# Mutational analysis of a nanobody against a cupin domain-containing protein

The target is a cupin domain-containing protein from a Chloroflexota bacterium: MAEKKKSATKLRPVEGQVHEFPVLGEMTGLLQRVRANKSKRTESSLLKTGPFRITVVALDTGGQLQDHAVDGPFTVQCLLGRVALSIGGREHRLTTGDVLVAEAAMPHDISAEEASVLLVTVAAAGP

The starting binder is a 124-residue nanobody: EVQLVESGGGLVRAGGSLRLSCAASLRTFDDNINAMGWFRQDPGKEREFVAAINWILGTTSYPDSVKGRFTISKDNARNAVYLQMNNLKPEDTAVYYCAVEELVEPYDFEYVYWGQGTQVTVSS

Modelled complex:
């Protein structure tokens, strides 16, 4: 008799100090969600604890994100696709695998040239 | 604007079960929904997180106090979540609130819509 191997829940301790997120395994669901959205954008929070925010952002082609108020240093990693990121008066093009690092709170705009998934980590200033 | 309607609370004996339901009132969630969750509160205390389900990814989270006994699930067609509570204990007695977490700024999420609450009482 074969046991059912699929876990219907991805139960990870939310109150522990160590968290594991299978982000690549979840990208199909994110891309399906973003295609249903009029904004061509969806964001899902992986972690928001103290000074850390970790967010997965999905943008369909032509989708945009405008952030005027990020409150600390941050990274943007392109997990899939291609985006144009404008920050500090310059445009940066990120493709799969690329990481952009801003060492300070900086307003930025992101536009997707194709369906894209980004991993964004913000290290907000503490109290 | 979203209004949340909870149901399913009541009185049960320790070891019993209840199923709570929460549905959004006739409006579909907008593009900003991240999660729906359950919180509980004793009078005079802060609200305690009980369970959440990510609306997009379907992932669930629970504190240790309810893990293994409580299960959250969702019904996308009805914009509803359910909390199955098994092996109830007197310390689970509280008002249970349904809530919706939304994106409020890029990379920032908050629980912004709250139900009126439903009473759960577990007698010894």
């Amino acid at each position: 008799m074969a046991e059912k191997k699929k876990s219907a829940t991805k139960l990870r301790p939310v109150e522990g100090q160590v968290h594991e997120f299978p982000v690549l395994g979840e990208m199909t669901g994110l891309l399906q969600r973003v295609r249903a959205n009029k904004s061509k954008r969806t964001e899902s929070s992986l972690l928001k604890t103290g000074p850390f925010r970790i967010t997965v952002v999905a943008l369909d082609t032509g989708g945009q994100l405008q952030d005027h108020a990020v409150d600390g240093p941050f990274t943007v990693q392109c997990l899939l696709g291609r985006v144009a990121l404008s920050i500090g008066g310059r445009e940066h093009r990120l493709t799969t695998g690329d990481v952009l690092v801003a060492e300070a709170a900086m307003p930025h705009d992101i536009s997707a040239e194709e369906a894209s998934v980004l991993l964004v980590t913000v290290a907000a200033a503490g109290p | 604007e979203v209004q949340l309607v909870e149901s399913g609370g009541g009185l049960v004996r320790a070891g019993g079960s209840l199923r709570l339901s929460c549905a959004a009132s006739l409006r579909t969630f907008d593009d900003n929904i991240n999660a729906m969750g359950w919180f509980r509160q004793d009078p005079g205390k802060e609200r305690e997180f009980v369970a959440a389900i990510n609306w997009i990814l379907g992932t669930t989270s629970y504190p240790d106090s309810v893990k293994g006994r409580f299960t959250i699930s969702k019904d996308n067609a009805r914009n509803a979540v359910y909390l199955q509570m098994n092996n109830l204990k007197p310390e689970d007695t509280a008002v249970y609130y349904c809530a919706v977490e939304e994106l409020v700024e890029p990379y920032d999420f908050e629980y912004v819509y709250w139900g009126q609450g439903t009473q759960v009482t577990v007698s010894s």

The site centres on target strands bearing E43, S44, S45, T55, V57, L65 and V120, together with a helix bearing L30 and R33. At the start, the nanobody's CDR1 meets S44, S45 and the N37–S39 loop, CDR2 reaches the helix, and CDR3 lies against the strands. Residues are numbered sequentially along each chain, not by an antibody scheme.

All structures and outcomes described here are predicted by computation, and none is measured. Each candidate is compared with its parent, the best design so far.

## 1. Y107G

In CDR3, Y107 lies against target V57, L65, H108 and V120, and hydrogen-bonds to H108 and, through its backbone, to E43. With glycine here, the candidate scores far below the parent and is discarded. No reliable pose emerges, which suggests that this side chain anchors the loop on a largely hydrophobic patch.

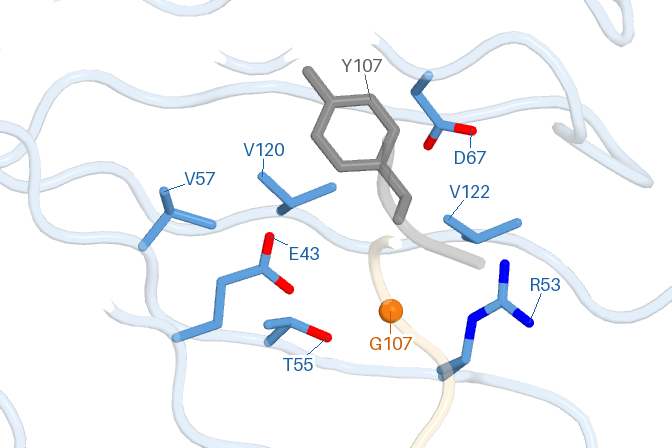
Y107G, with the old side chain in gray, the new residue in orange and target residues including E43, V57 and V120 in blue. Dashes in these pictures mark polar contacts in a single prediction; a bond that most other predictions lack is treated as absent in the text.

## 2. N34L+I56L+Y107V

This candidate alters Y107 together with N34 in CDR1, which hydrogen-bonds to target S44 and S45, and I56 in CDR2, which rests on target L30 and R33. The modelled interaction gets much weaker, and the parent stays. The binder cannot be placed with confidence. Lost hydrogen bonds at 34 and reduced bulk at 107 are both plausible causes, but they cannot be separated.

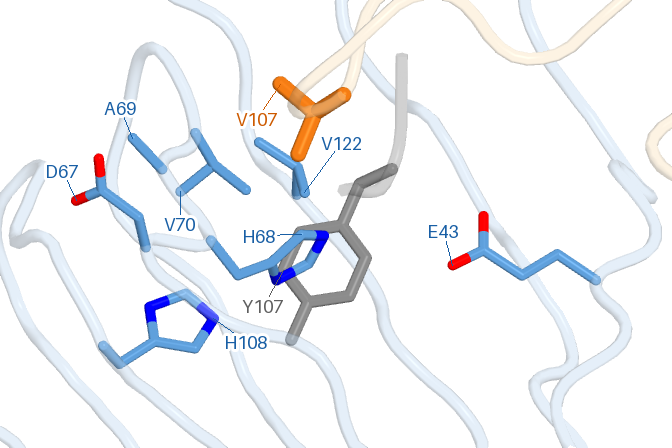
Y107V, shown with target E43, D67, H108 and V122.

## 3. F109Y

F109 in CDR3 covers target E43, S44, S45 and T55, while its backbone bonds to K48. The tyrosine variant scores below the parent and is dropped. The added hydroxyl may be hard to accommodate against the strands, although the pose is too uncertain to show this.

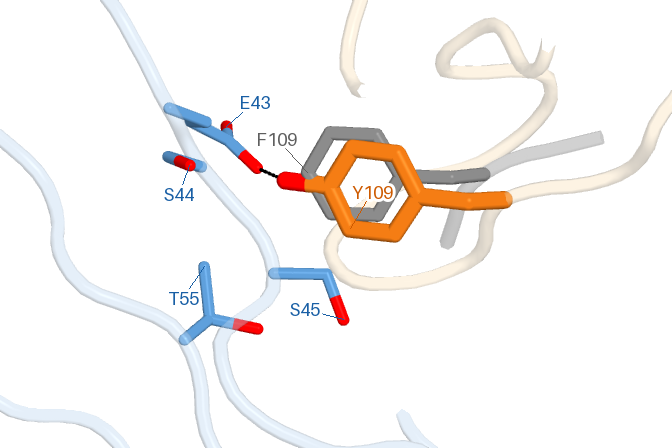
F109Y beside target E43, S44, S45 and T55.

## 4. I33R+N34S+L57F

In the parent, I33 of CDR1 grazes target R33, N34 bonds to target S44 and S45, and L57 of CDR2 touches target E26 and L30. The modelled interface improves, and all three mutations are carried forward.

Binder R33 makes a backbone hydrogen bond to target R33, S34 sits against target S44, and F57 adds target V23, L46 and V56 to the leucine's contacts. The larger ring plausibly fills a hydrophobic patch, but this comparison cannot credit any one mutation.

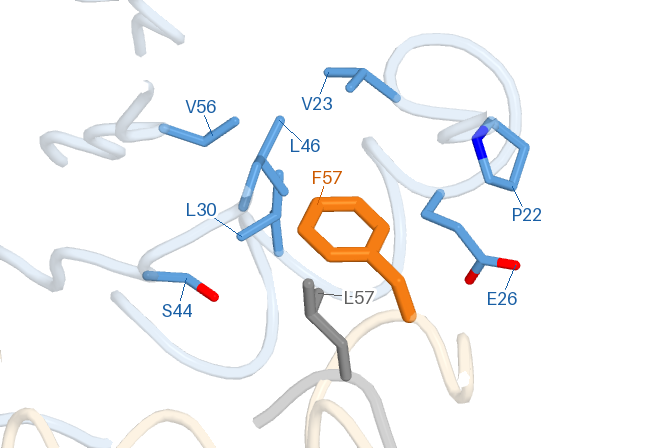
L57F among target V23, E26, L30, L46 and V56.

## 5. F57H

Histidine replaces binder F57, which spans target V23, E26, L30, L46 and V56. The modelled interaction gets weaker, so phenylalanine remains. H57 keeps only the contact with E26, and binder N54 loses its bond to the target S45 backbone. A smaller, polar ring probably suits these aliphatic neighbours poorly.

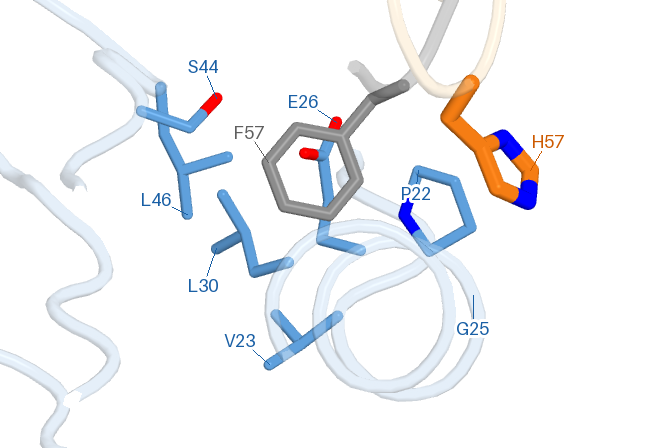
F57H with target V23, E26, L30 and L46.

## 6. F57E

The same phenylalanine, with its mostly nonpolar contacts, becomes glutamate. This candidate scores far below the parent and is set aside. E57 touches only target E26, bringing like charges together, and binder I56 leaves target L30. Repulsion on top of lost packing would explain a heavier penalty than histidine's.

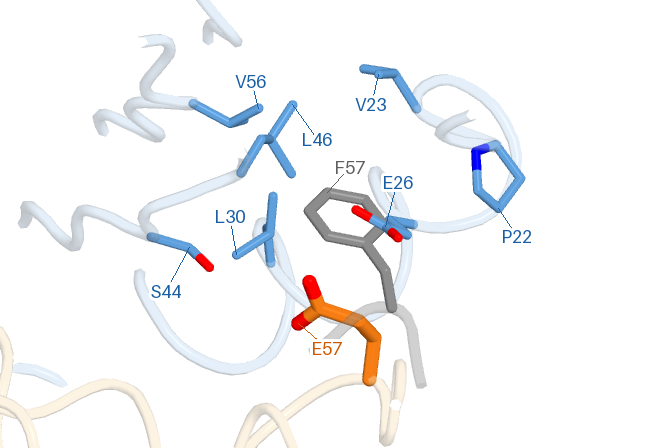
F57E with target E26, L30, L46 and V56.

## 7. S61D

S61 in CDR2 makes only glancing contact with target P13. With aspartate, the modelled interaction is essentially unchanged, and serine is kept. D61 does form a salt bridge with target R12, but such a pair at the edge of an interface may do little more than repay the cost of displacing water.

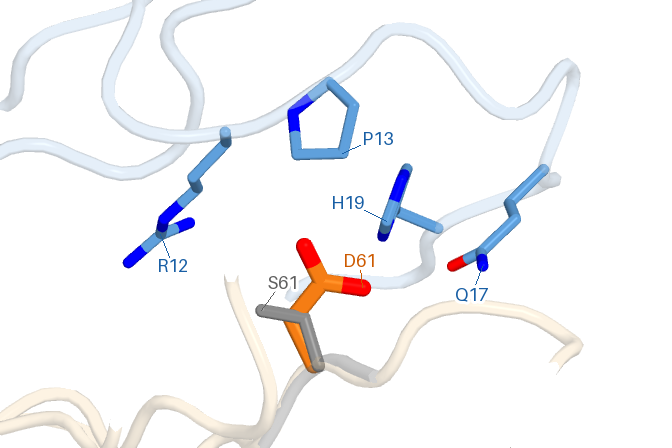
S61D near target R12, P13, Q17 and H19.

## 8. I56L

Binder I56, which leans on the target helix at L30 and R33, is exchanged for its isomer. The candidate scores about level with the parent and is not adopted. L56 retains L30 but loses target R33, while binder D31 gains a hydrogen bond to target N37. Either aliphatic shape seems acceptable here.

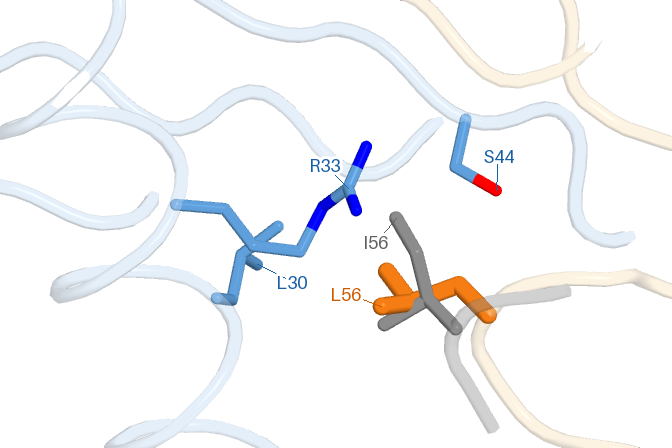
I56L beside target L30, R33 and S44.

## 9. L103V

L103 in CDR3 rests against target E43 and is shortened to valine. The modelled interaction gets stronger, making this candidate the parent. V103 only brushes E43, so its own contacts do not explain the gain. Elsewhere, binder T59 bonds to the target E20 backbone and binder P106 meets target L65, although Y107 loses a backbone bond to target T55. The smaller residue may let the loops settle more favourably.

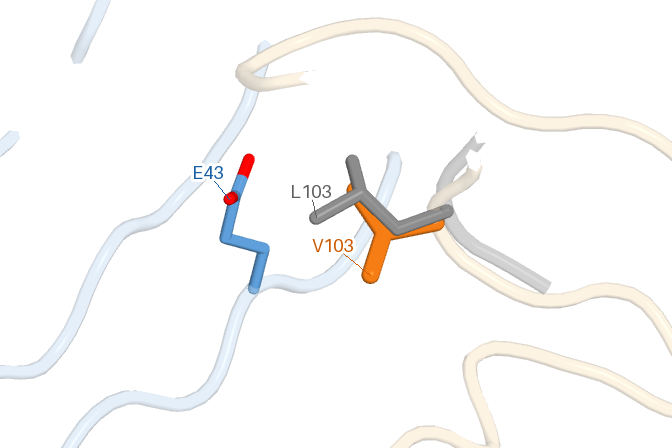
L103V next to target E43.

## 10. F57K

Binder F57 now contacts target F21, P22, V23, E26, L46 and V56. When it becomes lysine, the modelled interface deteriorates, and the parent stands. K57 touches only E26 and L46, and binder N54 and T59 lose hydrogen bonds to the target. A charge opposite to that of E26 apparently cannot replace the ring's broad packing.

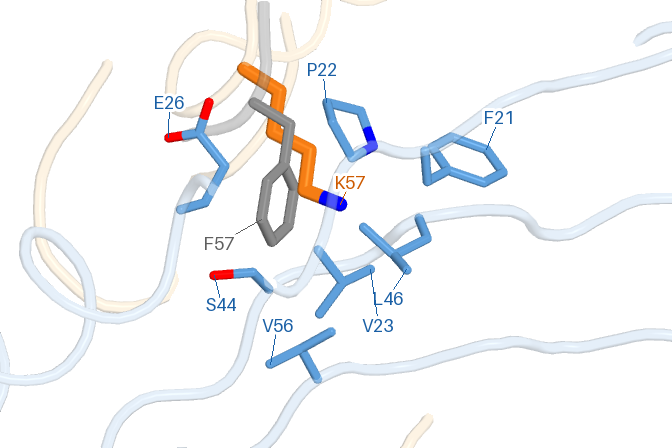
F57K among target F21, V23, E26 and L46.

## 11. D31F+F57L+F109Y

Each CDR receives a mutation: at D31, which touches target N37; at F57, on the hydrophobic patch; and at F109, over target E43–S45 and T55. The combination scores below the parent and is not kept.

The pose shifts. F31 lies on target R33, L57 holds only F21, P22 and L46, and Y109 leaves the strands for target K6. Poorer packing at 57 and 109 is a likely contributor, though the individual effects are unresolved.

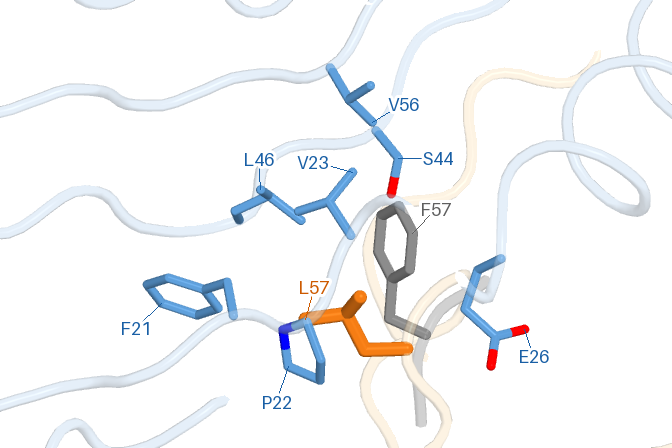
F57L from the combined candidate, with target F21, P22, L46 and V56.

## 12. Y107W

In the current parent, Y107 is surrounded by target V57, L65, H68, V70, H108, V120 and V122. Tryptophan makes the modelled interaction weaker and is rejected. It preserves much of the packing and a hydrogen bond to H108, but the backbone bond to target E43 disappears and binder P106 leaves L65. The bulkier ring may push the loop out of position.

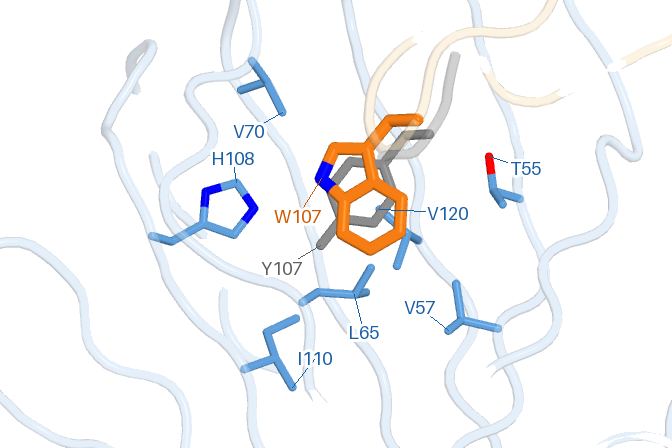
Y107W among target V57, L65, V70, H108 and V120.

## 13. Y107L

Leucine replaces the same tyrosine, which fills that pocket and bonds to target E43 and H108. The modelled interface is about as good as before, and the parent is retained. L107 contacts target T55, L65, D67 and V120 and keeps the backbone bond to E43. The ring and its bond to H108 thus appear dispensable when a hydrophobic side chain fits without disturbing the backbone.

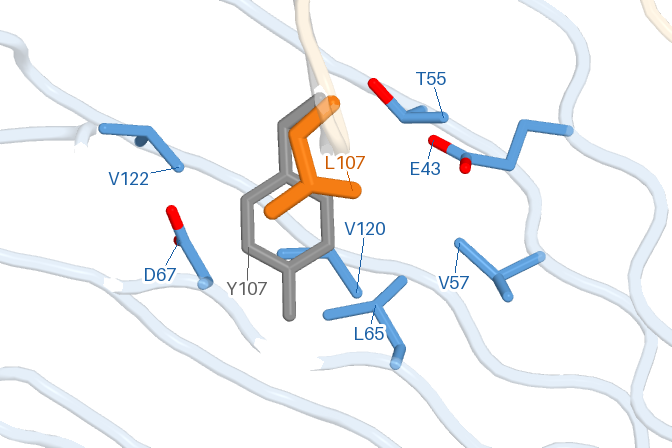
Y107L with target E43, T55, L65, D67 and V120.

## 14. S61G

Binder S61, now just skimming target H19, is reduced to glycine. The candidate scores below the parent, so serine stays. G61 has no stable target contact, binder F57 loses target P22, and T59 loses its bond to target E20. Since aspartate is tolerated here in an earlier parent, the cost may come from glycine loosening the CDR2 backbone.

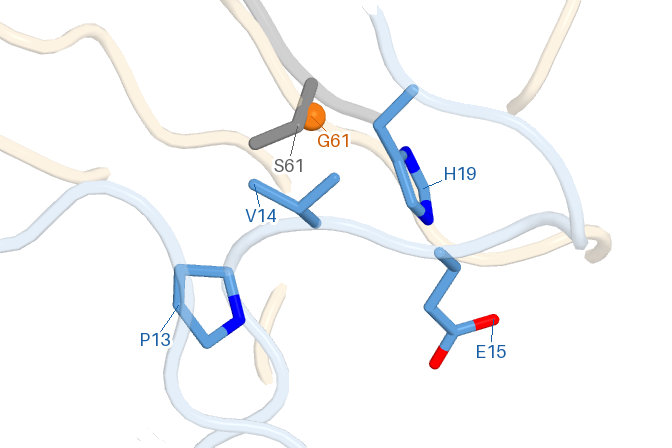
S61G near target P13, V14, E15 and H19.

## 15. F57L

Binder F57, in contact with target F21–V23, E26, L46 and V56, reverts to the starting leucine with no other mutation. The modelled interaction gets weaker, and the reversion is dropped. L57 reaches only E26 and L30, and binder T59 loses target E20 and F21. This isolates a benefit of phenylalanine in the present parent and suggests that size and shape matter alongside hydrophobicity.

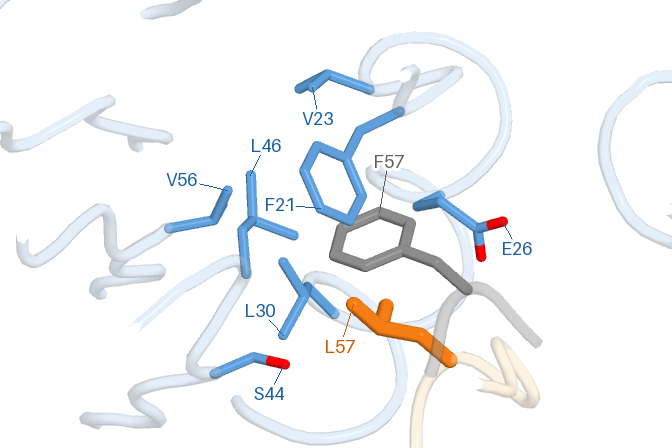
F57L alone, with target F21, E26, L30 and L46.

## 16. S34T+P106I+Y113I

Binder S34 touches target S44, P106 in CDR3 touches target L65 and H68, and Y113, also in CDR3, has no consistent partner. With all three mutated, the modelled interface deteriorates sharply, and the parent remains.

In a shifted pose, T34 and I113 graze target E43 and K4 respectively, while I106 adds R41 and E43 to the proline's contacts. Binder N54 loses its bond to target S45. Losing proline's rigidity or crowding position 34 could be responsible, but neither is tested alone.

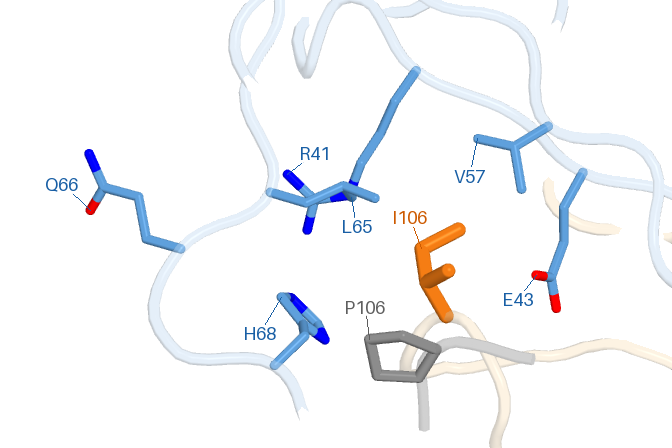
P106I beside target R41, E43, L65 and H68.

## 17. D108Y

D108 in CDR3 forms salt bridges with target K48 and R53. Its tyrosine variant scores about the same as the parent and is not carried forward. Y108 lies against target R53 and D71 and hydrogen-bonds to D71, while binder E101 takes up a salt bridge with K48. The gains and losses seem to cancel.

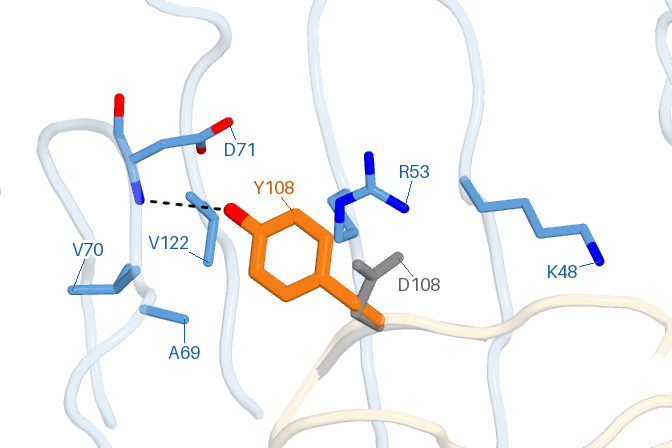
D108Y with target K48, R53 and D71.

## 18. F29D

F29 in CDR1, which has no persistent contact with the target, becomes aspartate. The modelled interaction gets much stronger, and the mutation is kept. D29 lies against target K38 and forms a salt bridge with it. Its neighbour D30 gives up a backbone bond to target R33, meets N37 and bonds to the backbone of K38 and S39. The gain probably reflects both the charge pair and this reseating of CDR1 on the target loop.

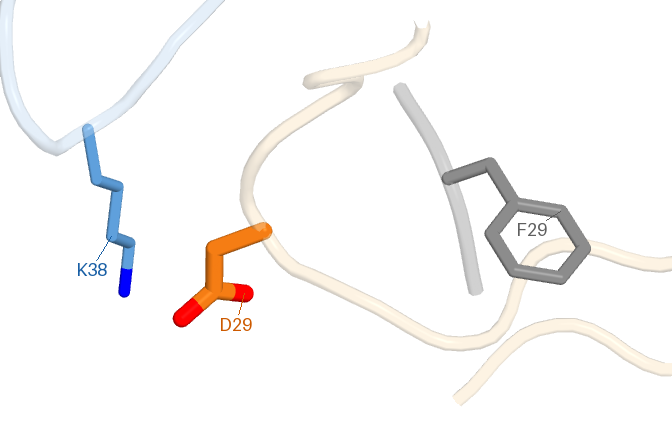
F29D beside target K38, with the old binder superposed on the new pose.

## The final design and what the target favours

The best design carries F29D+I33R+N34S+L57F+L103V, scores far above the starting nanobody and has a confidently predicted interface.

Its sequence is: EVQLVESGGGLVRAGGSLRLSCAASLRTDDDNRSAMGWFRQDPGKEREFVAAINWIFGTTSYPDSVKGRFTISKDNARNAVYLQMNNLKPEDTAVYYCAVEEVVEPYDFEYVYWGQGTQVTVSS

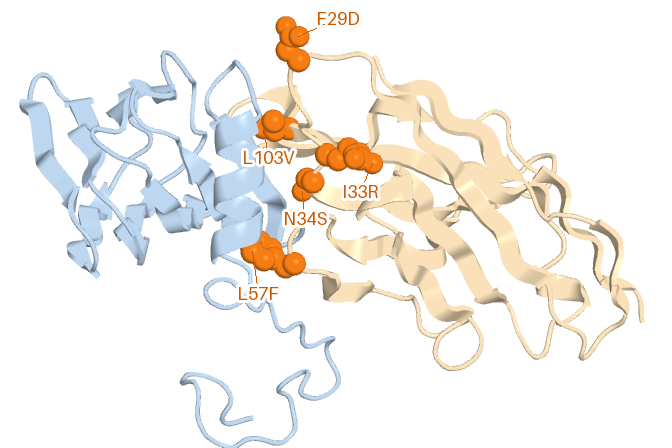
The whole final complex, with the target in pale blue, the binder in pale orange and side chains that differ from the start as orange spheres.

The predictions favour two hydrophobic anchors. Binder position 57 does best with phenylalanine, spread over target F21, P22, V23, L46 and V56. Position 107 takes tyrosine or leucine in the pocket around target L65 and V120, with its backbone bonded to E43. Nearby, phenylalanine is preferred to tyrosine at binder position 109, and valine to leucine at 103.

Around these anchors, the models favour an acidic CDR1, with D29 paired to target K38, D30 bonded to the K38–S39 backbone and D31 paired to target R33. The small polar binder residues S34, N54 and T59 supply hydrogen bonds to target S44, S45 and E20, although their separate contributions are untested. A new salt bridge does not guarantee a predicted gain, as S61D shows.

The predictions argue against glycine at binder positions 61 and 107, tryptophan at 107, and leucine, histidine or a charged residue at 57, above all a glutamate beside target E26.